A phenylalanine in a surface loop stands out at this site on thioredoxin from Mycoplasmatota, with a tryptophan in a nearby loop. The binder is a helical minibinder of 90 residues. Every structure and outcome here is a computer prediction, with no laboratory measurement behind it.

Target sequence: MTVINSSQEFKKTLEENERVLVDFYADWCGPCKMMAPLFEQASKEVTGVTFAKLNVDVVAEVAQEFQIFSIPTTIAFLKGKMVGQPTPGFMPKEQIIKLANTLKSE

Starting binder: DDDADDAEAEAADLIYQYRYLARQLQRMIDNGAITERVIEKVESALEEHNISFREYLRALKGSEYAEELKEGAEYFRSLILRALEKAKSQ

Computed backbone of the complex, before any changes:
Amino acid sequence: MTVINSSQEFKKTLEENERVLVDFYADWCGPCKMMAPLFEQASKEVTGVTFAKLNVDVVAEVAQEFQIFSIPTTIAFLKGKMVGQPTPGFMPKEQIIKLANTLKSE
Amino acid sequence: DDDADDAEAEAADLIYQYRYLARQLQRMIDNGAITERVIEKVESALEEHNISFREYLRALKGSEYAEELKEGAEYFRSLILRALEKAKSQ
């Protein structure tokens, strides 16, 4: 699990990893707290995808860039580009795994 | 009691969601990043929060904290509405 603490770390994560799934969260967010262990479990079950988390209160500029207006929100990246649309709301582990696996298929 | 406690916790989280939305909208305005698509996304998020808010107020009816939670949500909701009005006039 990668923790992104700055815009520079966000860019580096996308540059160094072909397939990235990012959990946008905040410490005050109850559904985010419920999803966090499921996101971490998925990260241990899916290989070839980098799972990262980004606190929107710490890295506000990235949250603004991607127009994160509610949390949790999950965004999938392939070769540094967002794939599809941001996924707002709580996801059970199986849905997180399914989303991560879409980055592995062409 | 467990249902009422869950509703109180979810309502508090919702106040924070409204606050976050207001803050994000204001940042977009301040940075000159407002577009019609941004306005639509903010309005969609606000509508979703409003639906949840009505559900939680219904669940908290009669609670000693219901009015405080209502006032907190209404404060941030009014900030969002005023900011949207200003953004649409640009």

At the start, the target's Phe69 lies against Tyr20, Leu21, Gln24 and Met28 of the binder's first helix and Val38, Lys41 and Val42 of its second. Binder Tyr16, Gln17 and Tyr20 cover target Trp28. Each candidate is built on the best design so far, the incumbent, and compared with it.

The first candidate carries D13K, Y20R, L21M and A33P, which seem to hurt predicted binding badly. In the incumbent, binder Tyr20 lies against target Trp28, Val56, Ile68 and Phe69 and hydrogen-bonds to the Ile68 backbone, while binder Leu21 meets Phe69. The other replaced residues only graze the target. The candidate has no reliable pose, but a flexible, charged arginine is plausibly a poor substitute for a ring among nonpolar neighbours.

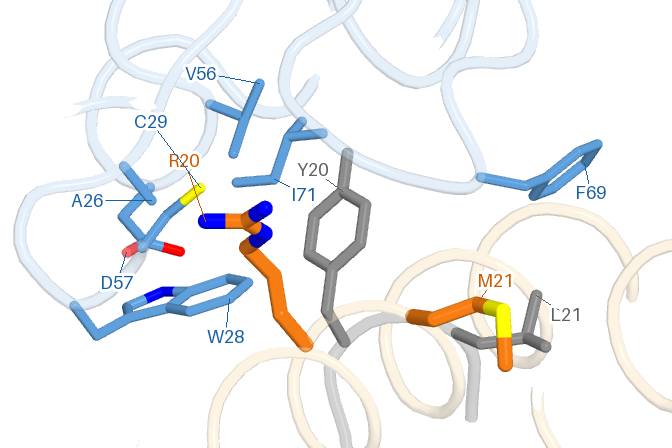
Y20R and L21M laid onto the incumbent's pose near target Trp28, Val56 and Phe69, with old side chains gray, new ones orange and target residues blue. Dashes in these pictures mark polar contacts in a single prediction; the text follows the consensus of the predictions, so the two can differ.

The Y16F, Q24F and K41E replacements seem to weaken modelled binding greatly, and no dependable complex emerges. Phenylalanine cannot make the hydrogen bond from binder Gln24 to the target's Ile68 backbone, and glutamate cannot donate the one from binder Lys41 to target Gln67. Either loss could matter. Y16F looks milder, since it keeps a ring at the position facing target Trp28.

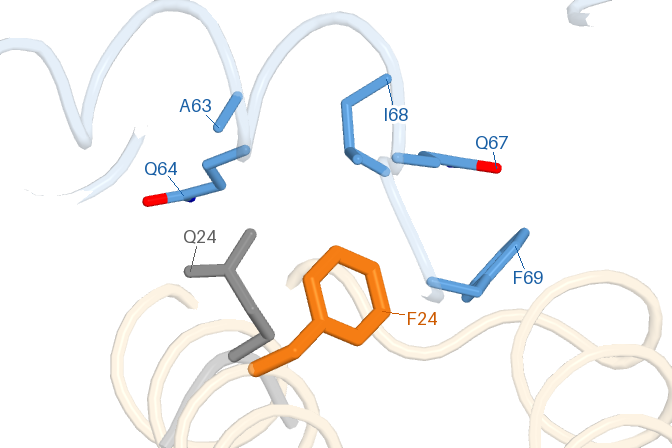
Q24F with target Gln64, Gln67, Ile68 and Phe69.

If R37S, K41N and E74D are applied to the binder, binding is predicted to rise sharply, and this candidate becomes the incumbent. Binder Asn41 keeps the lysine's hydrogen bond to target Gln67 and its contact with Phe69. Binder Ser37 brushes target Gln67 where the arginine brushed Gln85, and position 74 makes no lasting contact in either form.

Elsewhere, binder Gln17 gains packing against target Ile71, binder Arg27 a hydrogen bond to target Gln64, and binder Val38 contact with target Gln67. Shortening the long, positive side chains may let the helices settle better, though no single replacement can take the credit.

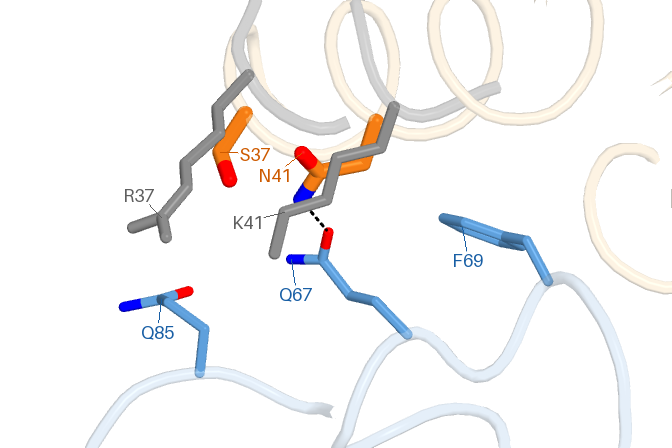
K41N and R37S with target Gln67, Phe69 and Gln85.

Computed for D13F, Q17S, Y20N and V38I: much weaker binding, with no trustworthy pose. The incumbent's Gln17 rests on target Trp28 and Ile71 and hydrogen-bonds to the Ile71 backbone. Serine is probably too short to do the same, and asparagine lacks the broad face of binder Tyr20. Added bulk at binder positions 13 and 38, which meet target Pro31 and Gln67 respectively, may also contribute.

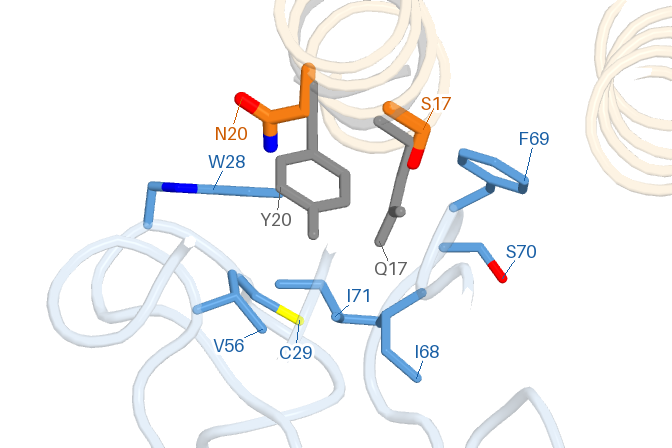
Y20N and Q17S laid onto the incumbent's pose beside target Trp28, Val56, Ile68 and Ile71.

D13Q, Y20M and A33R together seem to do predicted binding serious harm. Methionine is nonpolar, as are the target residues around binder Tyr20, but it offers neither a flat ring for target Trp28 nor a hydroxyl for the Ile68 backbone. That looks a likelier cause than the more peripheral replacements at binder Asp13 and Ala33, although there is no firm pose to check it against.

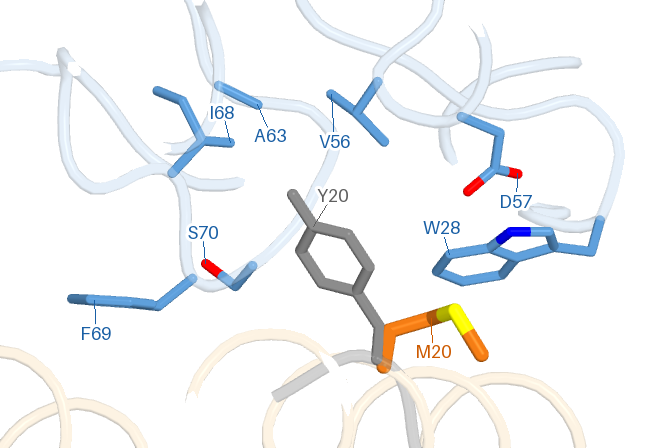
Y20M laid onto the incumbent's pose among target Trp28, Val56, Ile68 and Phe69.

The D13I, Q24H, V38H and V42M replacements seem to cost a great deal of modelled binding, and the binder's placement becomes uncertain. In the incumbent, Gln24 and Val42 touch target Phe69, and Val38 touches target Gln67. Histidine rings and a longer methionine may crowd this loop, and histidine may miss the glutamine's hydrogen bond to the target's Ile68 backbone.

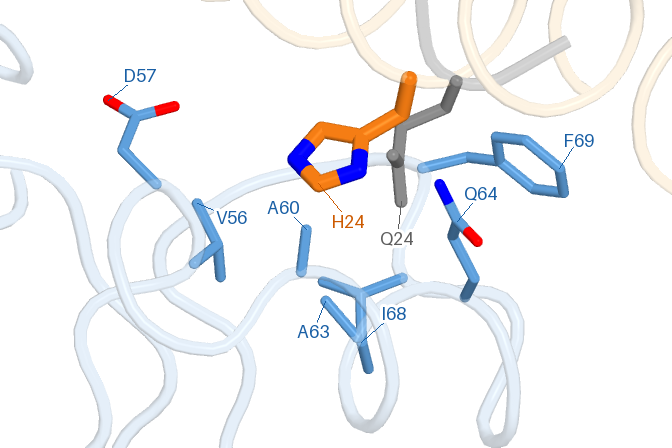
Q24H with target Ala63, Gln64, Ile68 and Phe69.

If L21I, Q24L, N31Q and V42A are applied, binding is expected to go up, and all are carried forward in the new incumbent. Binder Ile21 and Ala42 remain on target Phe69, and binder Gln31 keeps the asparagine's hydrogen bond to target Gln64. Binder Leu24 gives up the bond to the target's Ile68 backbone and lies against Gln64 and Phe69.

Binder Leu25, Val38 and Ala45 now reach the Phe69 ring, while binder Met28 leaves it. One reading is that the small alanine makes room and the leucine adds a nonpolar wall, forming a pocket worth more than the lost hydrogen bond.

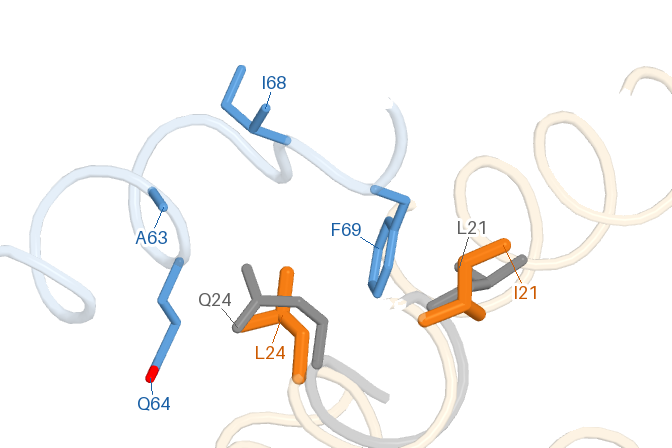
Q24L and L21I with target Gln64, Ile68 and Phe69.

Computed for Q17M, Y20F and Q31P: far weaker binding, and no settled complex. Each replacement removes a hydrogen-bonding group, since binder Gln17 bonds to the target's backbone at Ile71, Tyr20 to its backbone at Ile68, and Gln31 to its Gln64. Proline may also distort the end of the binder's first helix. These effects cannot be separated here.

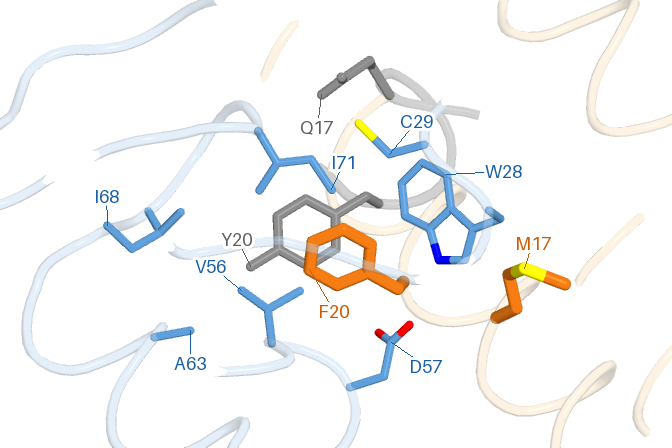
Y20F and Q17M with target Trp28, Val56, Ile68 and Ile71.

Y16N, Y20F and L24M seem to hurt predicted binding severely, although the binder still docks. Binder Asn16 stays on target Trp28, and binder Met24 adds target Ala63 to the leucine's contacts. Binder Met28 regains target Phe69 as Leu25 loses it. Binder Phe20 keeps the tyrosine's packing and extends to target Ile68, Ser70 and Ile71, but the hydrogen bond to the Ile68 backbone is gone. Wider contact may not repay the missing hydroxyl, though losing the ring of binder Tyr16 could also count.

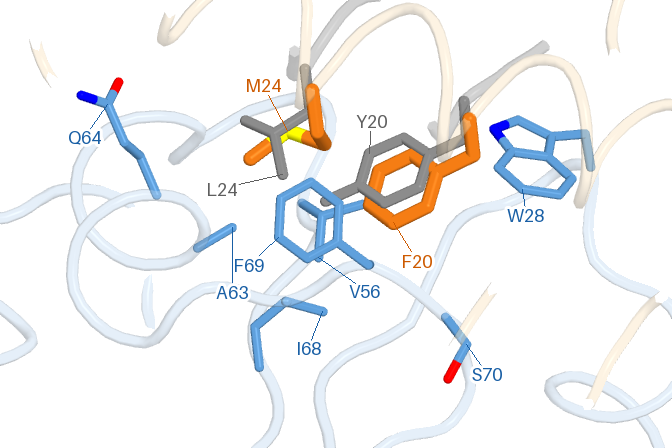
Y20F and L24M with target Trp28, Val56, Gln64, Ile68 and Phe69.

The L24P, L25I, M28L and A42L replacements seem to cut modelled binding steeply, leaving no reliable pose. In the incumbent, Leu24, Leu25 and Ala42 surround target Phe69, and binder Met28 rests on target Gln64. Proline lacks the backbone hydrogen that a helix relies on and may kink the first helix beside the ring. Leucine at binder position 42 may also fill space that target Phe69 needs.

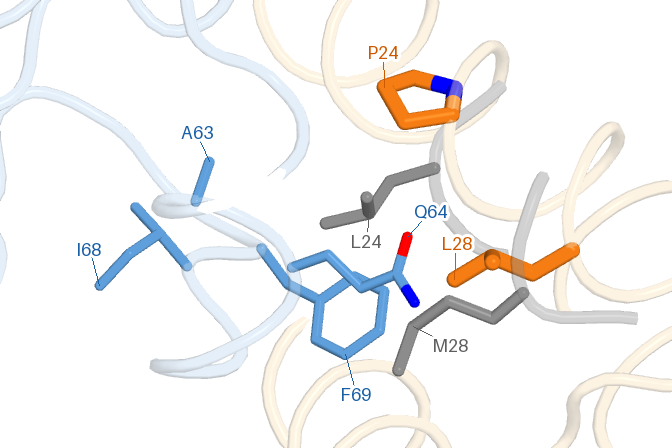
L24P and M28L laid onto the incumbent's pose near target Gln64, Ile68 and Phe69.

If R19Y, L24M and R27N are applied, binding is predicted to go down. Binder Arg27 leans on target Ala60 and hydrogen-bonds to Gln64, whereas the shorter asparagine hardly reaches Gln64. Binder Tyr19 loses the arginine's faint touch on target Trp28, and binder Met24 adds contact with target Gln67 and Ile68. Lost reach at position 27 is a reasonable explanation. The earlier candidate with L24M falls further, which suggests that its Y16N and Y20F pair carries a cost.

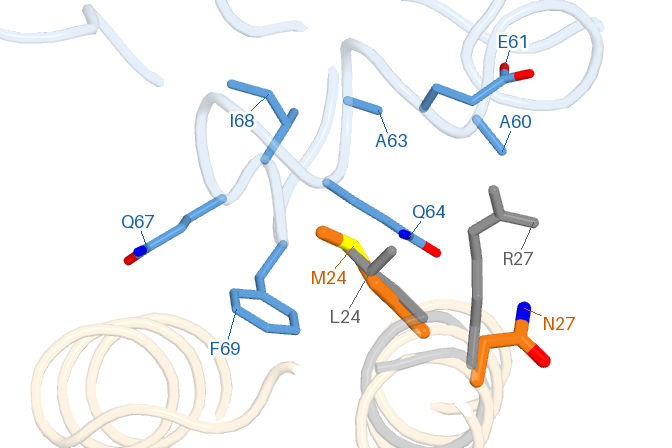
L24M and R27N with target Ala60, Gln64, Gln67 and Phe69.

Computed for Q17N, R19G, R27E and A45F: greatly weakened binding, with the binder's position unresolved. Asparagine keeps the amide of binder Gln17 but is a carbon shorter, so it may fall short of the target's Ile71 backbone. Glycine can loosen a helix, and glutamate reverses the charge of the binder arginine that bonds to target Gln64. A bulky ring in place of binder Ala45 could also collide with target Phe69.

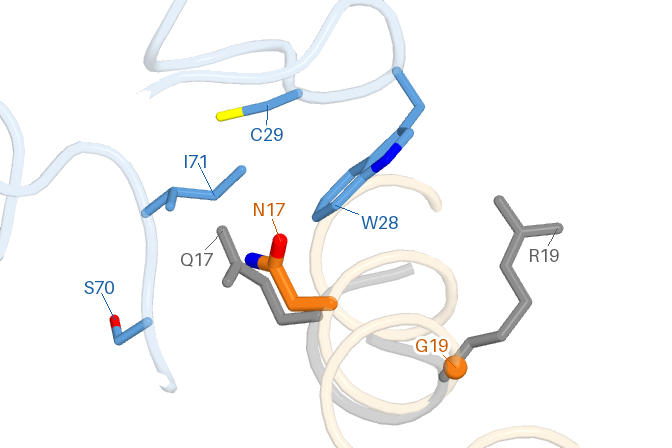
Q17N and R19G laid onto the incumbent's pose beside target Trp28, Ser70 and Ile71.

Q17F, I21L, V38Q and A45V seem to damage predicted binding heavily, and no convincing complex forms. The phenylalanine side chain cannot reproduce the hydrogen bond from binder Gln17 to the target's Ile71 backbone. The other replacements all border target Phe69, where a polar glutamine or a wider valine may spoil the fit. I21L is less suspect, since earlier incumbents dock with that leucine.

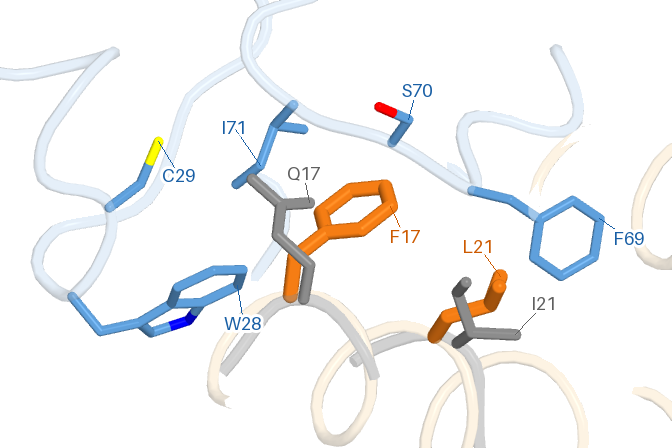
Q17F and I21L laid onto the incumbent's pose near target Trp28, Phe69 and Ile71.

The Q17M, M28F, V38S and A45E replacements seem to leave modelled binding much poorer. Methionine has about the length of binder Gln17 but no amide for the target's Ile71 backbone. Serine and glutamate put polar groups where binder Val38 and Ala45 shelter target Phe69, and phenylalanine adds bulk by target Gln64. Without a dependable pose, any of these could be responsible.

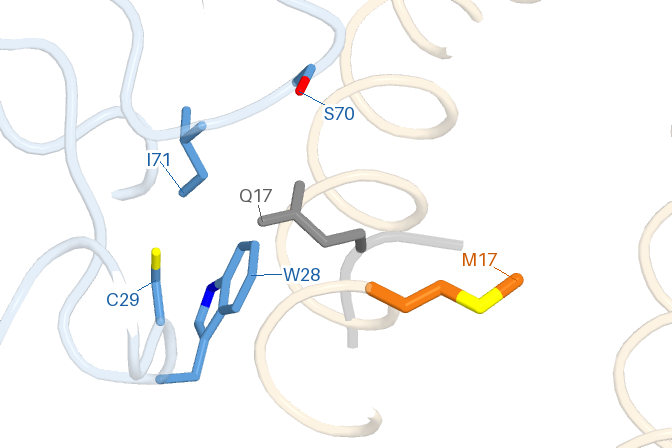
Q17M laid onto the incumbent's pose beside target Trp28, Cys29, Ser70 and Ile71.

If R19V, M28H and V38H are applied, binding is expected to drop sharply. The pose becomes uncertain even with binder Gln17 and Tyr20 intact. Binder Val38 sits against target Gln67 and Phe69, and binder Met28 against target Gln64, so rigid, polar histidines may fit these spaces badly. Valine at binder position 19 also favors a helix less than arginine does.

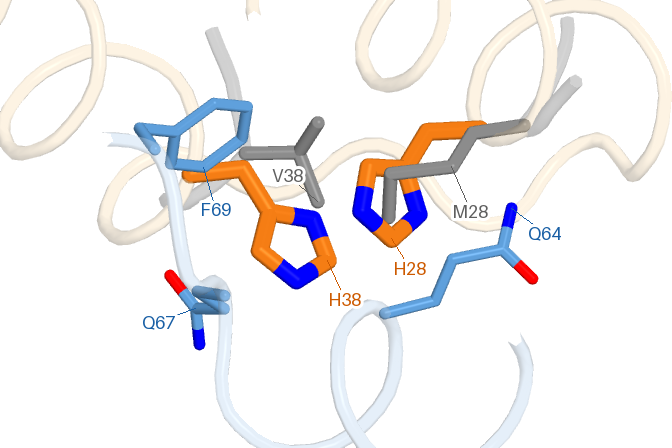
V38H and M28H with target Gln64, Gln67 and Phe69.

Computed for R19K, L24R and R27E: far weaker binding to the target. Binder Arg24 keeps the leucine's contacts with target Gln64 and Phe69 and adds a hydrogen bond to the Val56 backbone. Binder Glu27, however, loses the arginine's hold on target Ala60 and Gln64, and binder Lys19 makes no lasting contact. The new bond apparently cannot offset that loss, or the cost of placing a charge beside target Phe69.

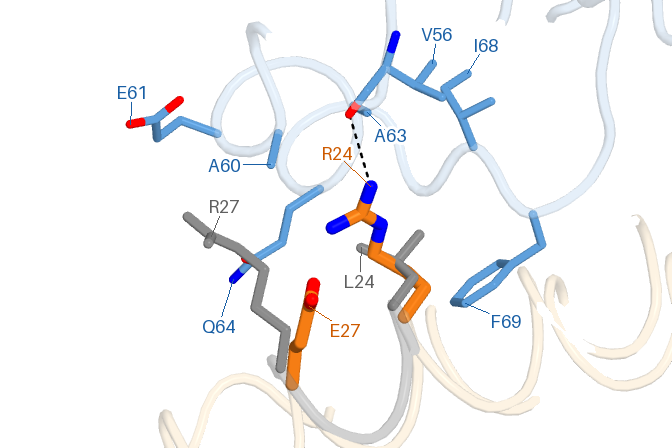
L24R and R27E with target Val56, Ala60, Gln64 and Phe69.

The best design overall is the seventh candidate, which combines R37S, K41N and E74D with L21I, Q24L, N31Q and V42A. It is predicted to bind far better than the starting binder, and its interface is modelled with confidence.

Final binder: DDDADDAEAEAADLIYQYRYIARLLQRMIDQGAITESVIENAESALEEHNISFREYLRALKGSEYAEELKEGADYFRSLILRALEKAKSQ

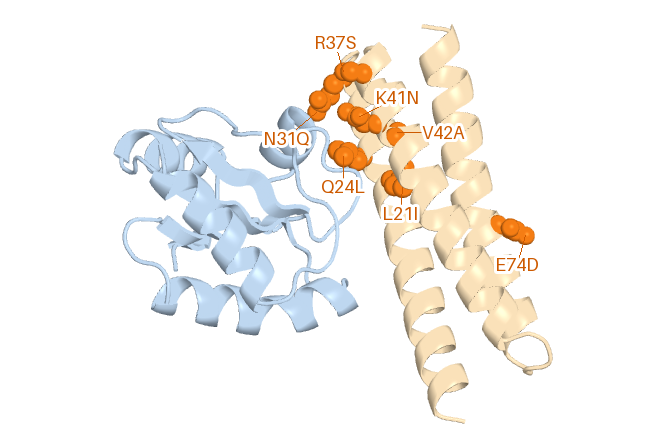
The whole final complex, with the target pale blue, the binder pale orange and side chains that differ from the start as orange spheres.

The predictions favor a binder that covers target Trp28 and hydrogen-bonds to the nearby loop backbone. Binder Gln17 and Tyr20 do both jobs, bonding to target Ile71 and Ile68 respectively, while binder Tyr16 adds cover. Every candidate that replaces one of these fares far worse, though always with other replacements alongside. Around target Phe69, the predictions favor a snug nonpolar pocket made of binder Ile21, Leu24, Leu25 and Val38, with small alanines at 42 and 45. At the rim they favor polar side chains of suitable reach: binder Arg27 and Gln31 for target Gln64, and the short Ser37 and Asn41 for target Gln67.

On the same grouped evidence, the things to avoid in the binder are losing the hydrogen-bonding groups at 17 and 20, shortening Arg27 or reversing its charge, putting rings or charges into the pocket for target Phe69, and placing proline or glycine in the first helix.